Tuning a minibinder against a Synechococcus ATPase domain

The target is a histidine kinase-like ATPase domain protein from an unclassified Synechococcus.

Target sequence: MDNTINKQKPEKYEAPASMEFWDNFTDFATDQIKHSPLDESRAYKLRLAYEELISNIIRYANNATDQEGDFARLEVSLSIKTIDSKPWLILQTKDNGVQFNPNFYNRSPIDTEQPVAERQIGGLGIFLIEQSVDKATYEWRDNKNVYQLKMSC

Starting binder sequence: MLSREERRELERQAQALIELARRIVAVVRDPEDLRELLADVIALIRDYAREGASEESLEQLRRIRREIEARIAQ

Here is the predicted structure of the unmutated complex.
């Protein structure tokens, strides 16, 4: 019997990658995570990672371009998938902004001889994401950045 | 020779890093990861001081450094 999940609530939210939609992105993820199987501590950590990820996407998608007409688009979705016989909560983002590979779990240490501007927020933000979720992944696919934040349930 | 706008941007960057560092301190458990964060914060203090960040921002980073050092000592 195939129970038709997904008909009761929106499972995706899509909007311009812009601070104007920050509350919408935040409310979507907060509501979806709140109704997930995660306990409060792990739900909080996933929200921390999500907020940092969205903040980075918004920063890189819009501040790197001189074009004003075509804001990058950002889609957020949350699903539960069975991987190796265990349920995983997967929060996924897709954006068509400038390609940005965070190199999860392969960050270089901060070098004190390099300029601040080149080792700034991006490195610490990636570190926060790595420390907050069970697994983070990145893929460049179909001309989009695809990020996944994964929590075992 | 930072312009007025460059100085404002530097201060915004510093404040964002301070918030990030506080959040990382709240989630880090592994002592080795905590020591890595400490090294990062020390380097950020040096770099932002060299770039002319405000004393207020530098003091906030130094407070975070002291928090990390205290947790390592436990």
């Amino acid at each position: 019997m195939d129970n038709t999940i997904n008909k009761q609530k929106p499972e995706k939210y899509e909007a311009p990658a812009s601070m104007e939609f920050w509350d919408n992105f935040t409310d979507f993820a907060t509501d979806q995570i709140k109704h997930s199987p995660l306990d409060e501590s792990r739900a909080y950590k996933l929200r921390l990672a999500y907020e940092e990820l969205i903040s980075n996407i918004i920063r890189y998608a819009n501040n790197a371009t001189d074009q004003e007409g075509d804001f990058a688009r950002l889609e957020v979705s949350l699903s539960i998938k069975t991987i190796d016989s265990k349920p995983w909560l997967i929060l996924q983002t897709k954006d068509n902004g400038v390609q940005f590979n965070p190199n999860f779990y392969n960050r270089s240490p901060i070098d004190t001889e390099q300029p601040v501007a080149e080792r700034q927020i991006g490195g610490l933000g990636i570190f926060l994401i790595e420390q907050s979720v069970d697994k983070a992944t990145y893929e460049w696919r179909d001309n989009k950045n695809v990020y996944q934040l994964k929590m075992s349930c | 020779m930072l312009s007025r706008e460059e100085r404002r941007e530097l201060e915004r960057q510093a404040q964002a890093l301070i918030e990030l560092a506080r959040r990382i301190v709240a989630v880090v458990r592994d002592p080795e990861d905590l020591r890595e964060l400490l090294a990062d914060v020390i380097a950020l203090i040096r770099d932002y001081a060299r770039e002319g960040a405000s004393e207020e921002s530098l003091e906030q980073l130094r407070r975070i450094r002291r928090e990390i050092e205290a947790r390592i000592a436990q």

All structures and binding effects here are computed, and only experiments could confirm them.

The first mutant changes the binder from D to A at position 33 and D to L at position 47, and it is predicted to bind about as tightly as the starting design. Both positions are in the binder's second helix. D33 hydrogen bonds to target Q131, while alanine makes no steady contact. D47 rests against target V116, but the binder now docks differently, leaving L47 grazing target L48, E51 and L128. The starting design remains the parent sequence, the best so far and the basis for the next mutant.

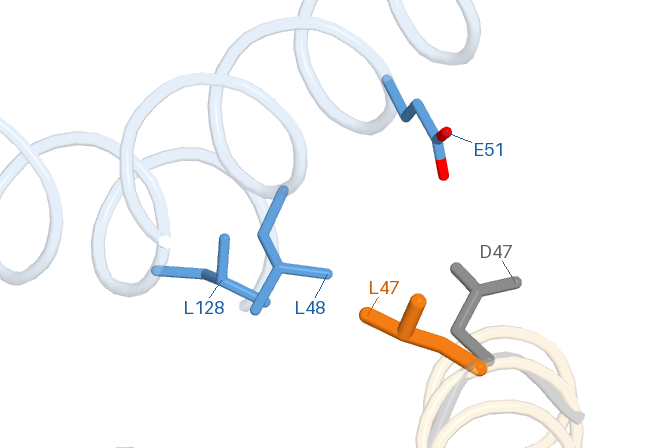
D to L at position 47 near target L48, E51 and L128, with the old binder laid onto the new pose, the old side chain in gray, the new one in orange and target residues in blue. These views use one predicted model apiece and draw its polar contacts as dashes; the text counts only contacts that most of the models share.

If the parent sequence takes I to W at position 24 and Y to M at position 48, the complex is expected to form less readily. I24, in the first helix, sits against a hydrophobic patch of target L124, F127 and L128. Tryptophan may be too large for that spot: the binder shifts, and W24 lands on target S108, P109, Q120 and I121. Position 48 also loses target V116 and only brushes target L128, so either change could be responsible. Neither is kept.

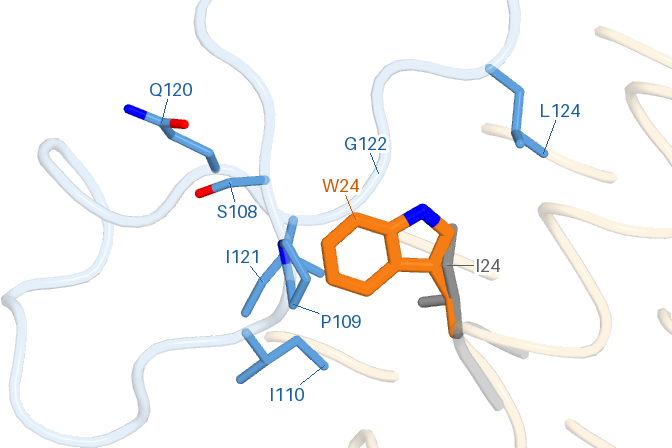
I to W at position 24, old binder laid onto the new pose, with target S108, P109, Q120, I121 and L124.

A quick look at E to D at position 36 with Y to H at position 48: the pair seems neutral for predicted binding. The shorter aspartate gives up the salt bridge to target R107 and hardly reaches target F127. Histidine only skims target V116, and binder L17 loses target L124. These contacts appear to be dispensable here, but with nothing gained, the parent sequence stands.

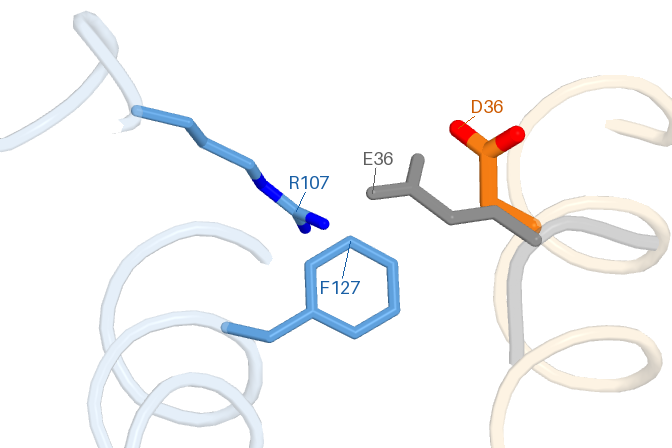
E to D at position 36, with target R107 and F127.

Were the binder to take on Q to A at position 13 and L to D at position 17, the result would be a large improvement in predicted binding. Locally, the first helix touches less. Q13 lies against target I121, whereas alanine just grazes target V116. L17 contacts target Q120, I121 and L124, and aspartate retains only L124. Binder L20 also leaves target I121, and binder V28 eases off target Q131.

The gains come in the second helix, where binder L44 meets target I110 and binder R50 hydrogen bonds to the backbone of target T112. Perhaps the smaller side chains let the binder settle closer to this target loop, though their effects cannot be separated. This mutant becomes the parent sequence.

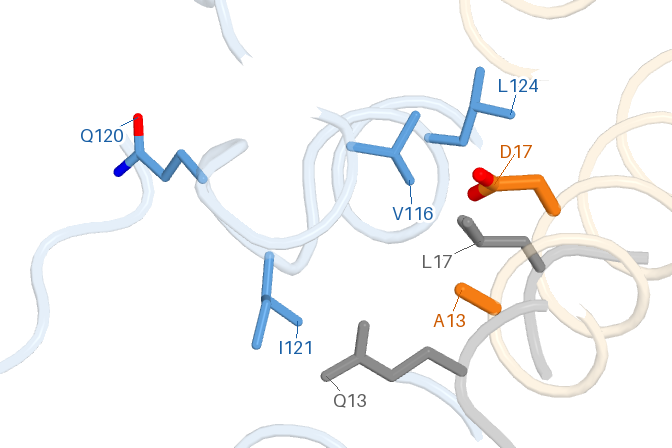
Q to A at position 13 and L to D at position 17, with target V116, Q120, I121 and L124.

Next come V to S at position 28 and L to F at position 37, giving a binder computed to hold on about as tightly as the parent sequence. In the loop between the helices, serine turns a glancing contact with target Q131 into a hydrogen bond. F37 lies against target F127 as leucine does, while binder E36 loses that ring. A new hydrogen bond need not pay off, since it competes with water. Neither change is carried forward.

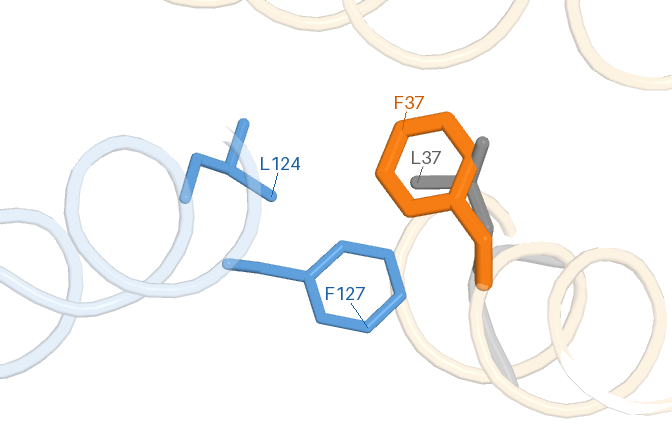
L to F at position 37, with target L124 and F127.

If the binder undergoes L to M at position 20 and R to V at position 50, the modelled complex forms much less readily. Methionine keeps leucine's contacts with target L124 and G125 and adds L128. Valine makes no steady contact, removing both the hydrogen bond to the target T112 backbone and a potentially repulsive approach to target R119. The lost bond is a plausible cause, but a more flexible side chain at position 20 could cost something too. The pair is dropped.

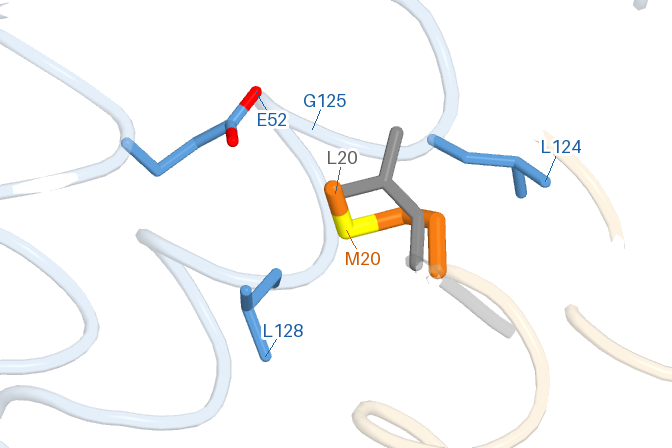
L to M at position 20, with target E52, L124, G125 and L128.

A quick check of L to I at position 37 with L to F at position 44: predicted binding seems to suffer badly. I37 moves from target F127 to L124, and F44 moves from target I110 to L124 as well. Binder D40 also picks up target L124, and binder V28 regains target Q131. Gathering around one target leucine is apparently a poor trade for holding I110 and F127. The parent sequence is unchanged.

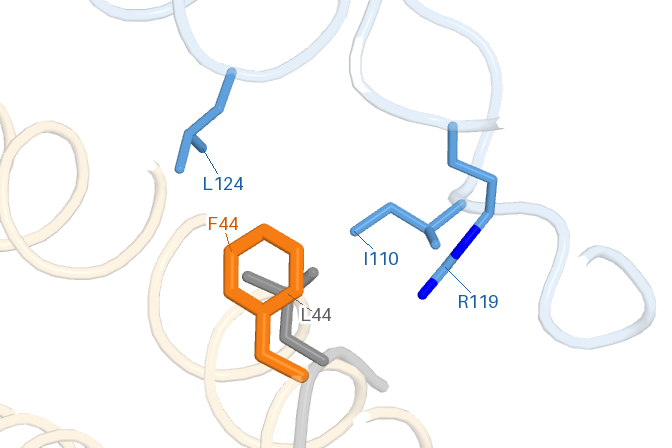
L to F at position 44, with target I110, R119 and L124.

Were the parent sequence to take A to S at position 21 and E to W at position 36, a large loss of binding would be expected. Position 21 only brushes target L124 either way. W36 trades the salt bridge to target R107 and the contact with target F127 for packing against target R107, S108 and P109. Binder D33 takes over pairing with target R107, while binder D40, R50 and E51 lose their links to target R107, T112 and V116, respectively. Aspartate at position 36 loses the bridge harmlessly, so the likelier problem is tryptophan's bulk displacing the second helix, though serine may contribute. Both changes are discarded.

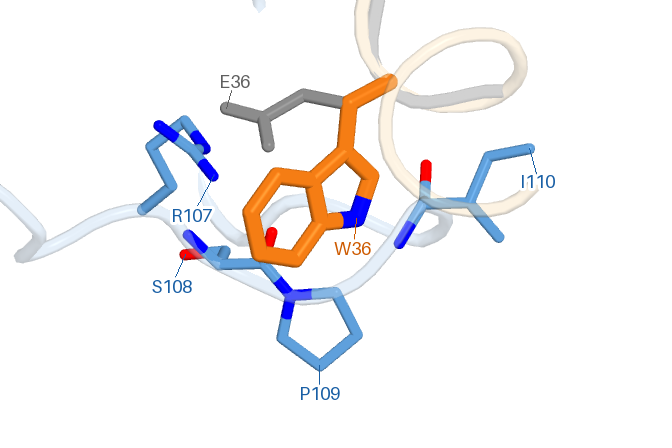
E to W at position 36, old binder laid onto the new pose, with target R107, S108, P109 and I110.

The changes under evaluation now are V to A at position 28 and D to A at position 33, and the resulting binder is predicted to be tighter than the parent sequence. Position 28 still only grazes target Q131, while A33 rests against that glutamine without aspartate's hydrogen bond. Binder D40 gains target L124, and binder L37 loses target F127. The contacts offer no clear explanation, although alanine suits a helix and is cheaper to bury than a charge. The pair goes forward as the new parent sequence.

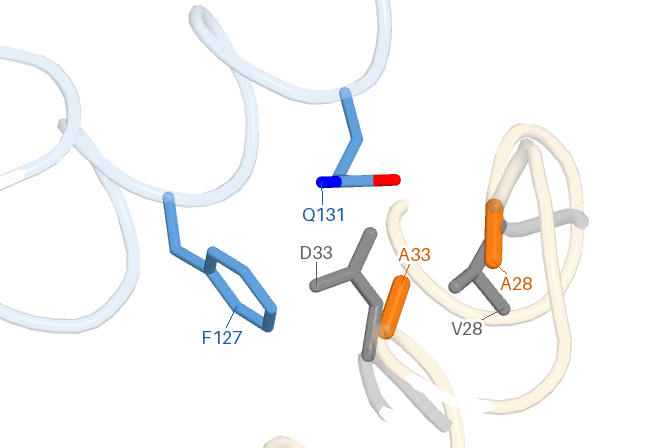
V to A at position 28 and D to A at position 33, with target F127 and Q131.

With D to G at position 40 and Y to I at position 48, the complex is predicted to form less readily. D40 pairs with target R107 and lies against target I110 and L124. Glycine, which also tends to destabilize helices, keeps only a trace of the I110 contact. Binder E36, L44 and D47 let go of target R107, I110 and T112, respectively, and binder R29 approaches the like charge of target K45. Since I48 still contacts target V116, glycine is the stronger suspect. Neither change stays.

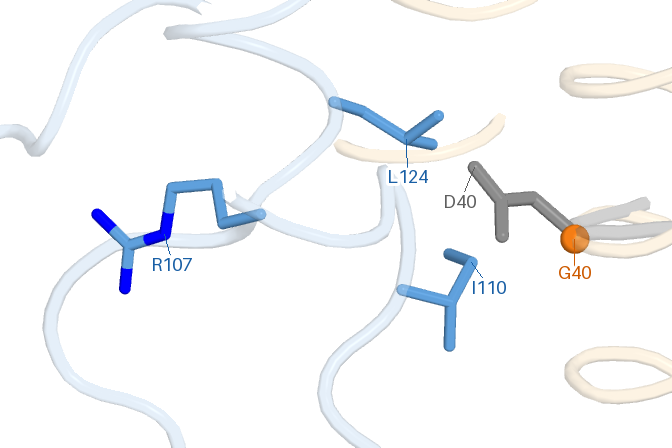
D to G at position 40, with target R107, I110 and L124.

A quick pass on V to S at position 27 with A to T at position 33: this seems to hurt modelled binding severely. V27, at the end of the first helix, nestles against target K45 and Q131, whereas serine has no steady partner. T33 still touches target Q131. Binder R23 loses target L48 and L128, and binder D17 loses target L124, suggesting that the first helix loosens. New contacts from binder L37 and L44 to target F127 and L124 evidently do not compensate, and the mutant is set aside.

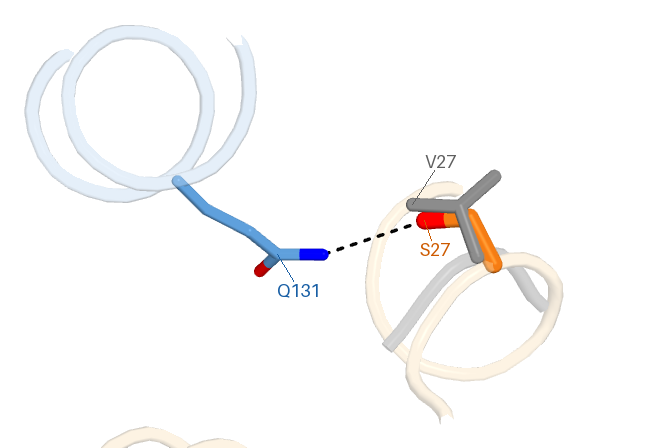
V to S at position 27, old binder laid onto the new pose, with target Q131.

Were the binder to adopt V to T at position 27 and L to M at position 44, predicted binding would fall sharply. Threonine keeps valine's contacts with target K45 and Q131, but puts a hydroxyl where a methyl was. M44 leaves target I110 for L124, just as phenylalanine does. Binder L10 and D47 also lose target V116 and T112, respectively. Both changes echo earlier losing mutants, so the blame could lie with either. The parent sequence stays.

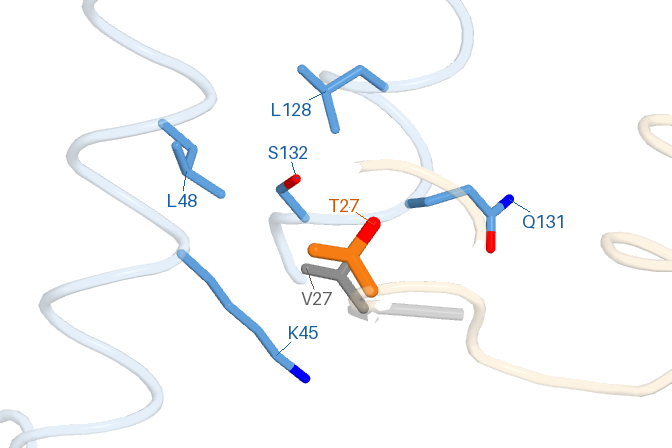
V to T at position 27, with target K45, L48, L128, Q131 and S132.

Here it is A to E at position 26 and D to L at position 47 being evaluated, and the result is a tighter predicted binder. A26 has no steady contact, but the longer glutamate reaches target Y44. L47 exchanges aspartate's contact with target T112 and salt bridge to target R119 for hydrophobic packing on target V116. Binder R29 and A43 also settle against target Q131 and I110, respectively. Either change may help, and the same leucine brings no gain in the first mutant, where the pose differs. This becomes the parent sequence.

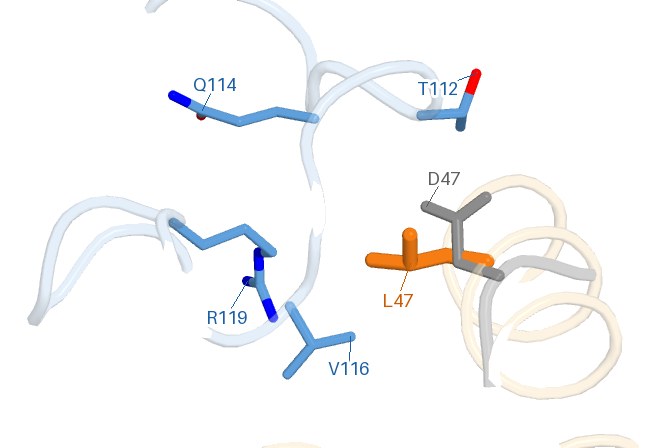
D to L at position 47, with target T112, Q114, V116 and R119.

If the binder receives R to K at position 23 and R to E at position 29, its complex should form about as readily, according to the predictions. Lysine lies along target L48 and L128 just as arginine does. R29 packs against target Q131, hydrogen bonds to it through its own backbone, bonds to the target V133 backbone and pairs with target D134. Glutamate replaces all this with a salt bridge to target K45. Either charge apparently finds a partner here, and the parent sequence is retained.

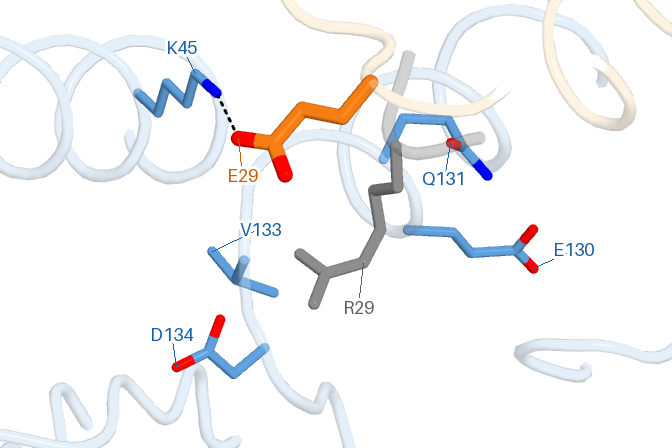
R to E at position 29, with target K45, E130, Q131, V133 and D134.

A quick look at E to R at position 26 with L to I at position 47: computed binding seems unaffected. R26 only skims target Y44, and I47 leans on target T112 instead of V116. Neither the negative charge at position 26 nor the exact shape at position 47 looks essential. The changes are not kept.

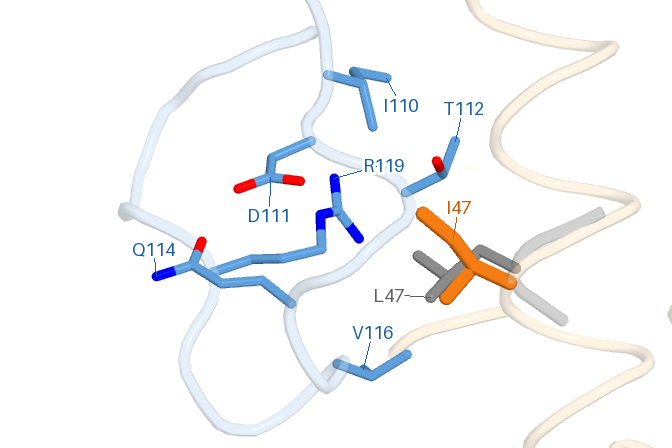
L to I at position 47, with target I110, T112, V116 and R119.

Were the parent sequence to take A to V at position 28 and E to Q at position 36, no real change in binding would be expected. Valine sits more firmly against target Q131, while binder R29 loses its packing and backbone hydrogen bond there. Q36 keeps target F127 but gives up the bridge to target R107, again suggesting that this bridge is optional. Binder A33 gains target F127, and binder D17 loses target L124. The parent sequence holds.

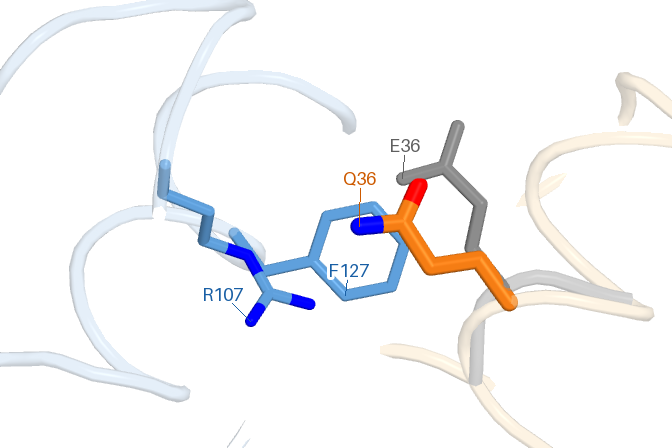
E to Q at position 36, with target R107 and F127.

The best design overall therefore carries A13, D17, E26, A28, A33 and L47. It is predicted to bind far better than the starting design, with a confidently modelled interface in which binder D17 also forms a salt bridge to target R119.

Final binder sequence: MLSREERRELERAAQADIELARRIVEVARDPEALRELLADVIALIRLYAREGASEESLEQLRRIRREIEARIAQ

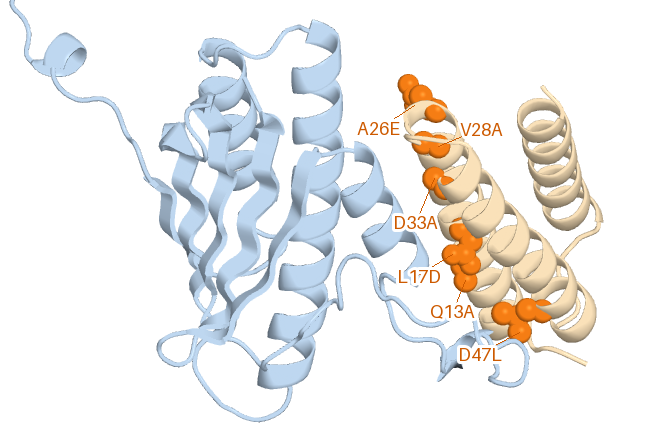
The final complex, with the target in pale blue, the binder in pale orange and side chains that differ from the start as orange spheres.

What this target seems to want, with the caveat that every change comes paired with another, is moderately sized hydrophobic side chains on its helical face. The predictions favor binder L20 and I24 against the patch formed by target L124, F127 and L128, and nonpolar V27 against target K45 and Q131. Along the target's loop, they favor binder D40 pairing with R107, binder L44 on I110, binder R50 bonding to the T112 backbone, and leucine or isoleucine at binder position 47, near T112 and V116. Alanine at binder positions 13, 28 and 33 and aspartate at 17 belong to the favored combinations.

Binder positions 23, 26 and 29 tolerate other long, charged residues, position 36 accepts aspartate or glutamine, and position 48 fares best with an aromatic ring. The predictions argue against tryptophan at 24 or 36, a hydroxyl at 27, glycine at 40, and replacements at 44 or 50 that release the target's loop around I110 and T112.